Design review: an antibody Fv against a Bacteroidota DUF3791 domain-containing protein

Target sequence: METNTLEKETRNKLRFATFIIPKFADAYKMDRQEAYRYLKKYGGLDYLYECWWALHTDNPFWAIRDIYKVCRNNGGLR

Starting Fv: VH: QVQLVQSGAEVKKPGSSVKVSCKASGGNFSDHIIHWVRQAPGQGLEWIGRIVPDSGNTNYNQKFKGRATITADKSTSTAYMELSSLRSEDTAVYYCAREGGGLIPLLAYWGQGTLVTVSS VL: QIQLTQSPSSLSASVGDRVTITCSASSSVDDIYWYQQKPGKAPKAWIYYTSNLVSGVPSRFSGSGSGTDYTLTISSLQPEDFATYYCQQMQSVRWTFGGGTKVEIK

The two are predicted to dock like this:
Amino acid sequence: METNTLEKETRNKLRFATFIIPKFADAYKMDRQEAYRYLKKYGGLDYLYECWWALHTDNPFWAIRDIYKVCRNNGGLR
Amino acid sequence: QVQLVQSGAEVKKPGSSVKVSCKASGGNFSDHIIHWVRQAPGQGLEWIGRIVPDSGNTNYNQKFKGRATITADKSTSTAYMELSSLRSEDTAVYYCAREGGGLIPLLAYWGQGTLVTVSS
Amino acid sequence: QIQLTQSPSSLSASVGDRVTITCSASSSVDDIYWYQQKPGKAPKAWIYYTSNLVSGVPSRFSGSGSGTDYTLTISSLQPEDFATYYCQQMQSVRWTFGGGTKVEIK
């Protein structure tokens, strides 16, 4: 039911974040903690969690690029 | 030397609107997120929302969505917060505050505050 | 969304006392940020990333915690520490503040 579905969705979001955050860090030359803090501060983490299903495709670099654009729009200057 | 100077105190009637300004100096206005925080007399701090001046992107406390409008004018380095449909419980000191640079999500610079009094 | 509950809402203590203020989050957060506010003044940034003192903050202040439970501690209260302390979270782009803890000197 609802609680079990919420737990599965939460697990899937965390798995996707664990997959994406290191790749984002590598792509933009940050260490992982720096990347996590950047994503959290500039709305990239919110976007990743809200839209993980649509972002989770065969090409993770498109997801990383889209997340970066969200961060830029939210004040991330890189 | 970052300074945030706000517009003066206002007295408003219920049902009207108020627009508070916040002029920034001593920094690059477009590069830094501006927040609005209010404090009713004898009460705690309440986050209203924020704006990214470069893009115009905003995020609001759900409590104020529909009544609060935050804008920025890059040419004058000024942020604005407009609150509509005022009620007596909107009486508060309204602060603008700027984040520090970098990744630390901290309100490092604060305006002097603007008292808005809503009374009949 | 994430609510922050501070306790106590106020306290009265003597110079030299150890004072502890708590901040509890309705769900887990990565870090808590603290502000000091004196009457009639805007708040000042005080502690960031849970335990790091803002430049100029006396070393008698410390912050700690994880998950949902965080504290600010003053090891030996001084007269200039009379103020209200607010915790704040930003687990997302939407921020929240705690209700504040007023520290009064006996």

The site is a mostly helical surface formed by two stretches of the target. One runs from E34 to D46 and includes the basic R37, K40 and K41 and the aromatic Y36, Y38 and Y42. The other runs from R72, N73 and N74 into a loop carrying G75 and L77. Numbering is sequential along each chain, not by an antibody scheme. Nothing here has been assayed: a model predicts every structure and every effect on binding.

In the starting Fv, CDR-H1 touches target Y42 and L77, CDR-H2 covers N73 to G75, and CDR-H3 meets E34, Y38, K41 and Y42. The light-chain loops reach target Y36, R37, K40, K41 and D46. Each variant is made from the best design so far, the incumbent, and compared with it.

1. Heavy-chain D31F is expected to hurt binding. The CDR-H1 aspartate rests against target L77, and with phenylalanine there the model cannot place the Fv reliably. A leucine might seem a good neighbour for an aromatic ring, but the ring may be too bulky, or the lost negative charge may matter near this basic site. The starting Fv remains the incumbent.

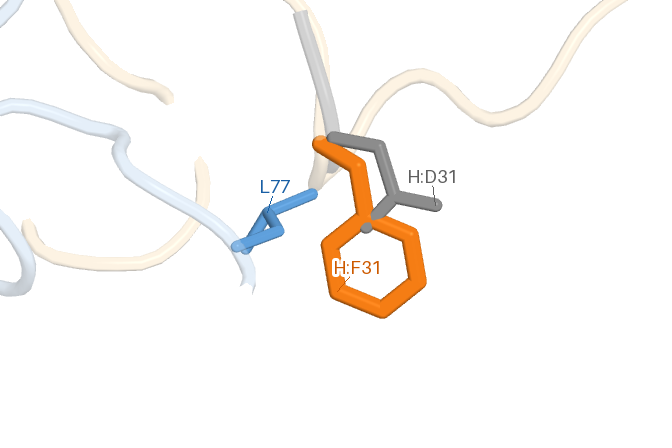
Heavy-chain D31F is overlaid on the incumbent's pose beside target L77, with the old side chain in gray, the new one in orange and the target in blue. Each close-up shows one of several predicted models, with close polar atoms joined by dashes; the text counts only contacts that most of the models share.

2. With heavy-chain S55N/light-chain V93L, predicted affinity rises. In CDR-H2, the asparagine keeps the serine's hydrogen bond to the backbone of target N73, though not its packing there. In CDR-L3, the valine's backbone hydrogen bond to target D46 gives way to leucine packing against Y42, G43 and N74, while light-chain S92 picks up a hydrogen bond to D46. The longer nonpolar side chain plausibly covers surface that valine cannot reach, but neither edit is tested alone. Both are carried forward.

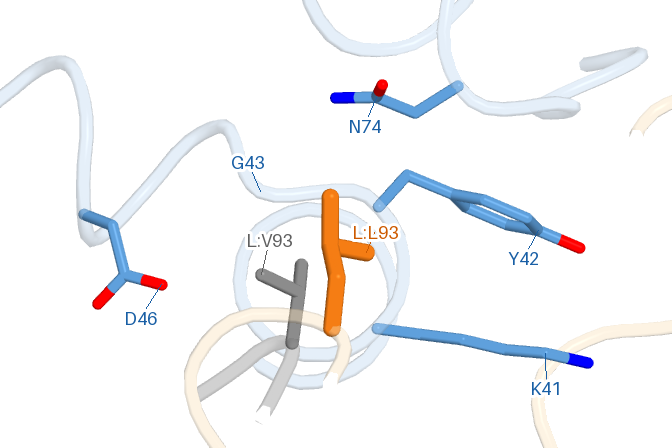
Light-chain V93L is shown with target K41, Y42, G43, D46 and N74.

3. Light-chain D30E leaves predicted affinity about level. Either acid at this CDR-L1 position hydrogen bonds to target Y36, lies against Y36 and K40, and forms a salt bridge with K40. The site seems to accommodate the extra methylene without gaining from it, so the incumbent keeps its aspartate.

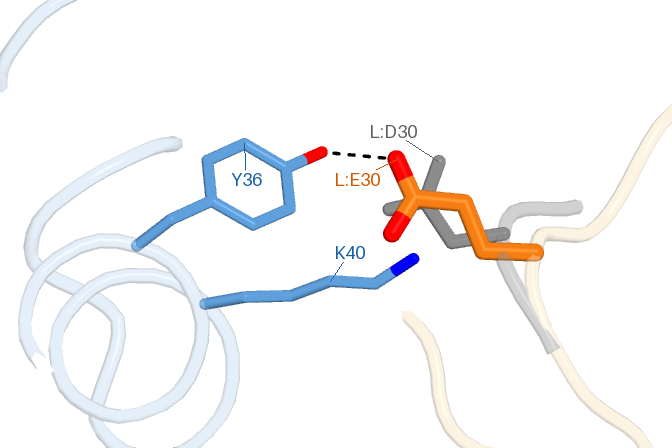
Light-chain D30E appears beside target Y36 and K40.

4. Light-chain Q91D is expected to help. The CDR-L3 glutamine only grazes target K40, whereas the aspartate forms a salt bridge with it. Light-chain D30 loses its own bridge to K40, so the lysine in effect changes partners. The new pairing may have better geometry, or a second nearby acid may better complement the positive surface. This variant becomes the incumbent.

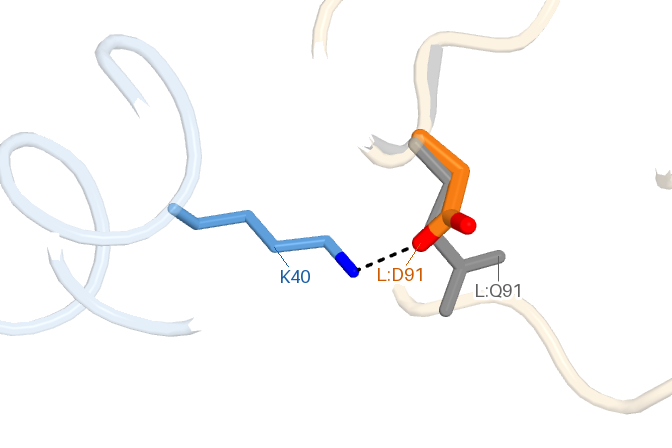
Light-chain Q91D is drawn with target K40.

5. Heavy-chain E99K makes predicted affinity fall sharply. The CDR-H3 glutamate forms a salt bridge with target K41, and the variant has no dependable docked arrangement. The likely cause is that an attraction is replaced by repulsion between two lysines. The edit is dropped.

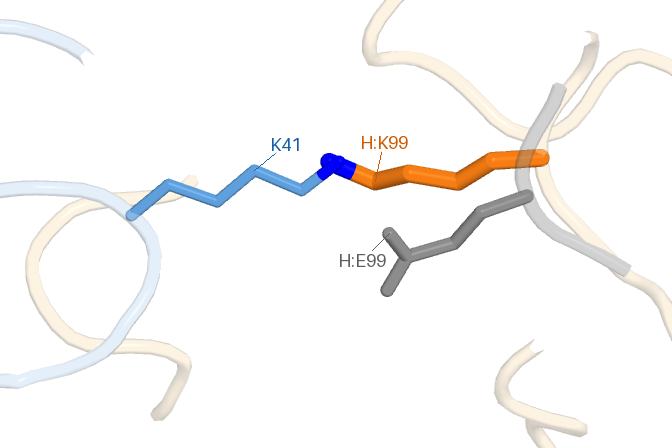
Heavy-chain E99K is superimposed on the incumbent's pose near target K41.

6. For heavy-chain V52N/light-chain D31E, predicted affinity falls a long way. The CDR-H2 valine sits against target N74 and G75, while the CDR-L1 aspartate has no consistent target contact. Once both change, the model no longer settles on a binding mode. Putting a polar amide where the valine packs is the more obvious suspect, but an indirect effect of the light-chain edit cannot be excluded. Neither is kept.

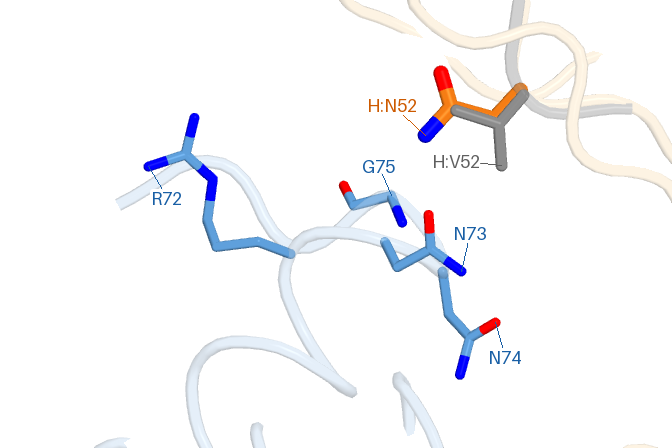
Heavy-chain V52N is laid onto the incumbent's pose with target R72, N73, N74 and G75.

7. Heavy-chain I104V makes no appreciable difference to predicted affinity. This CDR-H3 residue hydrogen bonds to target K41 through its backbone, and valine does the same. The methyl group that is removed apparently contributes little, and the incumbent stands.

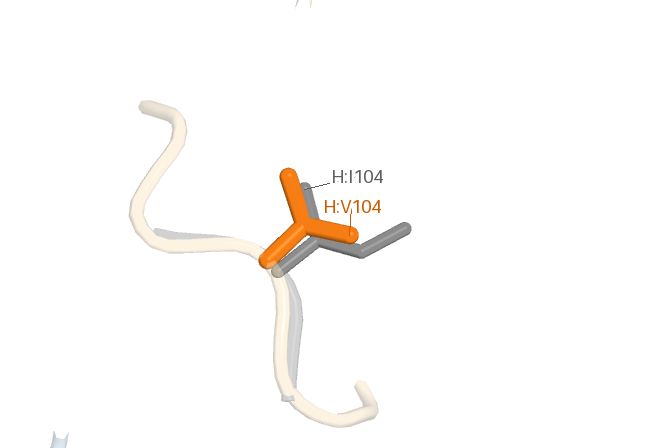
Heavy-chain I104V is shown with no target residue near enough to draw.

8. Heavy-chain P105Q is expected to hurt badly. The proline only brushes target K41, yet the glutamine variant cannot be positioned with confidence. So slight a contact does not explain the loss. Proline restricts the backbone and may hold CDR-H3 in the shape its neighbours need to reach K41. It stays in place.

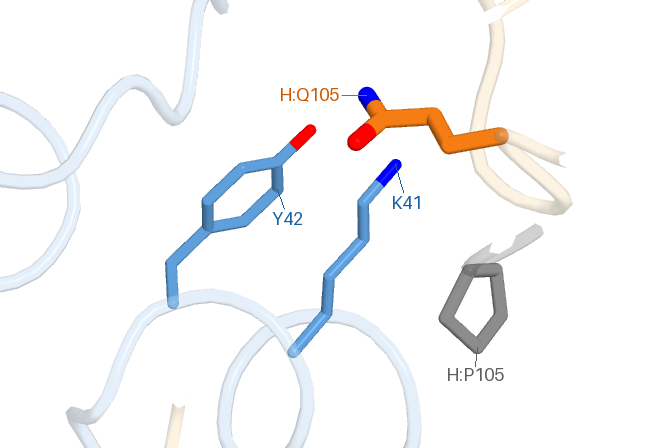
Heavy-chain P105Q is overlaid on the incumbent's pose beside target K41 and Y42.

9. Light-chain D30N brings a steep fall in predicted affinity. In the incumbent, the aspartate hydrogen bonds to target Y36 and rests against it; with asparagine, the modelled complex becomes uncertain. The two side chains are nearly the same size, and glutamate is tolerated in variant 3, which points to the carboxylate. It may be a better acceptor for the tyrosine hydroxyl and may attract target K40 even without a direct salt bridge. The aspartate is retained.

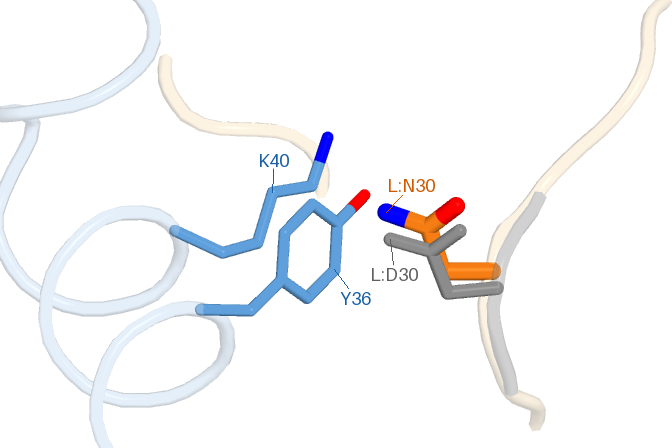
Light-chain D30N is placed on the incumbent's pose with target Y36 and K40.

10. With light-chain S92Y, predicted affinity falls. The CDR-L3 serine hydrogen bonds to target D46, whereas tyrosine merely lies against it. Both carry a hydroxyl, but the ring probably holds it too far out to make the same bond. Light-chain D30 regains its salt bridge to target K40, evidently without making up the difference, and the incumbent is unchanged.

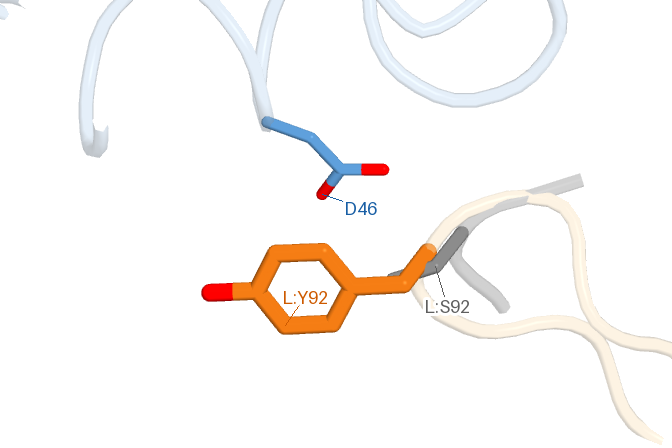
Light-chain S92Y appears next to target D46.

11. Light-chain S92N/L93M is expected to hurt. Methionine covers the same target residues as leucine, Y42, G43 and N74, but asparagine touches D46 without the serine's hydrogen bond. Elsewhere, heavy-chain R50 loses its hydrogen bond to the backbone of target N74, and light-chain D30 again bridges to K40. The missing D46 bond echoes variant 10, although the methionine may share the blame. Both edits are set aside.

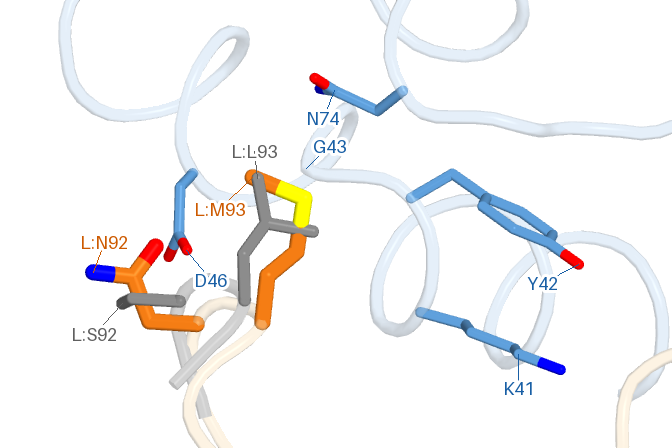
Light-chain S92N/L93M is drawn among target K41, Y42, G43, D46 and N74.

12. Under heavy-chain N57D/E99D, predicted affinity falls far below the incumbent's. The CDR-H2 asparagine hydrogen bonds to the backbone of target N73, and the CDR-H3 glutamate pairs with K41; the variant gives no trustworthy pose. Aspartate cannot donate a hydrogen bond as asparagine can, and at position 99 it may be too short to reach the lysine. Either change could account for the result, and neither goes forward.

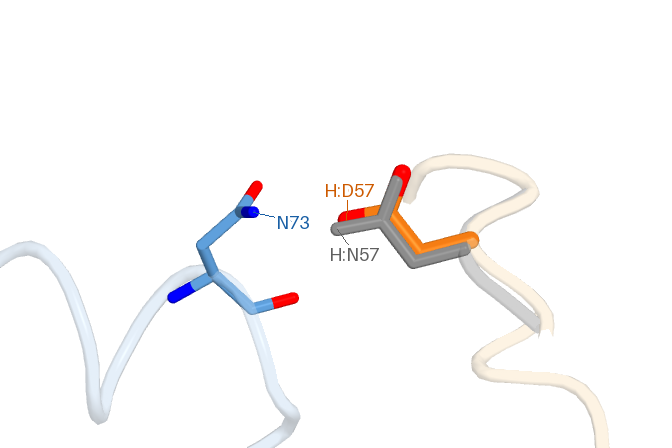
Heavy-chain N57D is superimposed on the incumbent's pose beside target N73.

13. Heavy-chain E99T/light-chain D30L is expected to hurt severely. The edits remove the acid that pairs with target K41 and the one that hydrogen bonds to Y36, and the Fv's placement becomes unreliable. Their shares cannot be separated, but variants 5 and 9 suggest that each carboxylate matters. The incumbent keeps both acids.

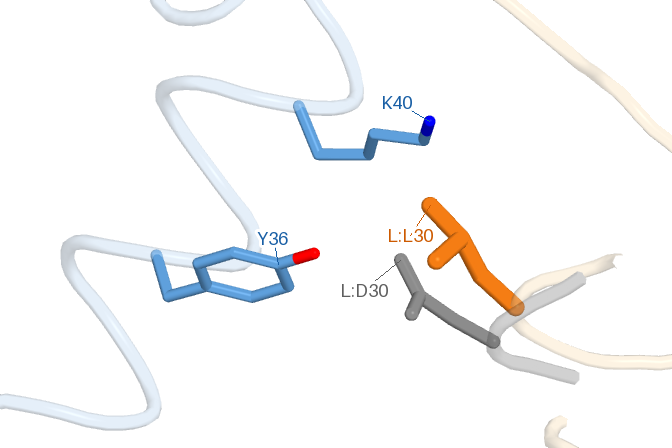
Light-chain D30L is laid onto the incumbent's pose near target Y36 and K40.

14. With heavy-chain I104D, predicted affinity rises. The backbone hydrogen bond to target K41 persists, the side chain gains no contact, and heavy-chain G102 loses its backbone hydrogen bond to target Y42. The contacts therefore do not explain the gain. Since valine is neutral here, one possibility is longer-range attraction between the added negative charge and the target's basic residues. This variant takes over as the incumbent.

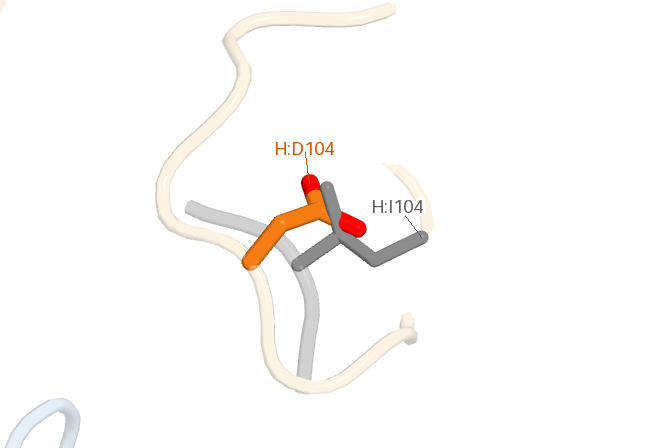
Heavy-chain I104D is shown without target residues, as none lies close enough.

15. Light-chain M90D causes a large fall in predicted affinity. The CDR-L3 methionine lies against target K41, while the aspartate makes only glancing contact with K40. The salt bridge to K40 shifts from light-chain D91 back to D30, and light-chain L93 loses its packing against target Y42 and G43. The methionine probably covers the nonpolar stem of K41, and a short acid right beside D91 may also distort the loop. The edit is rejected.

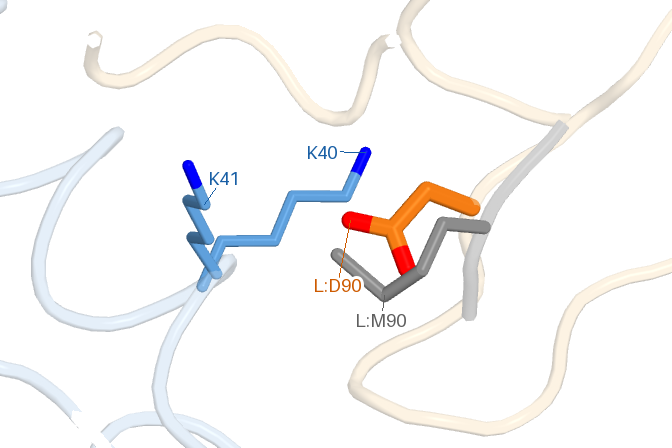
Light-chain M90D appears with target K40 and K41.

The best design overall is variant 14, which carries heavy-chain S55N/I104D and light-chain Q91D/V93L. Its predicted binding is far better than that of the starting Fv, and its interface is modelled with moderate confidence.

Final Fv: VH: QVQLVQSGAEVKKPGSSVKVSCKASGGNFSDHIIHWVRQAPGQGLEWIGRIVPDNGNTNYNQKFKGRATITADKSTSTAYMELSSLRSEDTAVYYCAREGGGLDPLLAYWGQGTLVTVSS VL: QIQLTQSPSSLSASVGDRVTITCSASSSVDDIYWYQQKPGKAPKAWIYYTSNLVSGVPSRFSGSGSGTDYTLTISSLQPEDFATYYCQQMDSLRWTFGGGTKVEIK

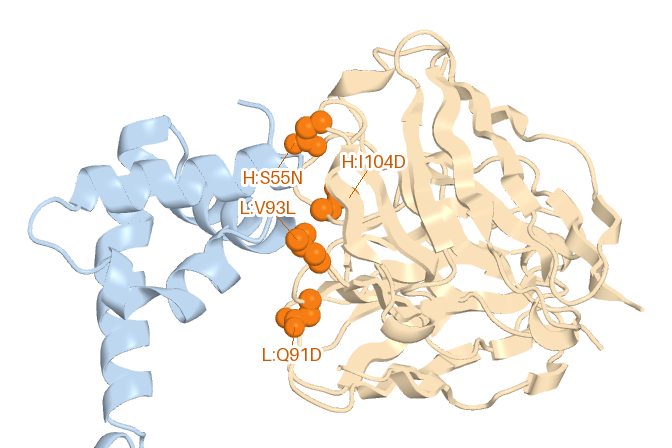
The whole final complex is shown with the target in pale blue, the Fv in pale orange and the side chains that differ from the start as orange spheres.

Against this target, the predictions favor well-placed acids around Y36, K40 and K41. That means glutamate at heavy-chain 99 for K41, aspartate at light-chain 91 for K40, and either acid at light-chain 30 for Y36. Aspartate is also preferred at heavy-chain 104, although only its backbone meets the target. Alongside these, the predictions favor methionine at light-chain 90 against target K41, serine at light-chain 92 to hydrogen bond with D46, and proline at heavy-chain 105. Leucine at light-chain 93, valine at heavy-chain 52 and asparagines at heavy-chain 55 and 57 appear to suit the target surface around Y42, G43 and N73 to G75, though that evidence comes only from paired edits.

The changes to avoid, by the same predictions, are reversing the charge at heavy-chain 99, neutralizing light-chain 30, and putting a large aromatic ring at heavy-chain 31 or light-chain 92. Negative charge is not expected to help everywhere: at light-chain 90, the target's lysine appears to need a nonpolar neighbour more than another acid.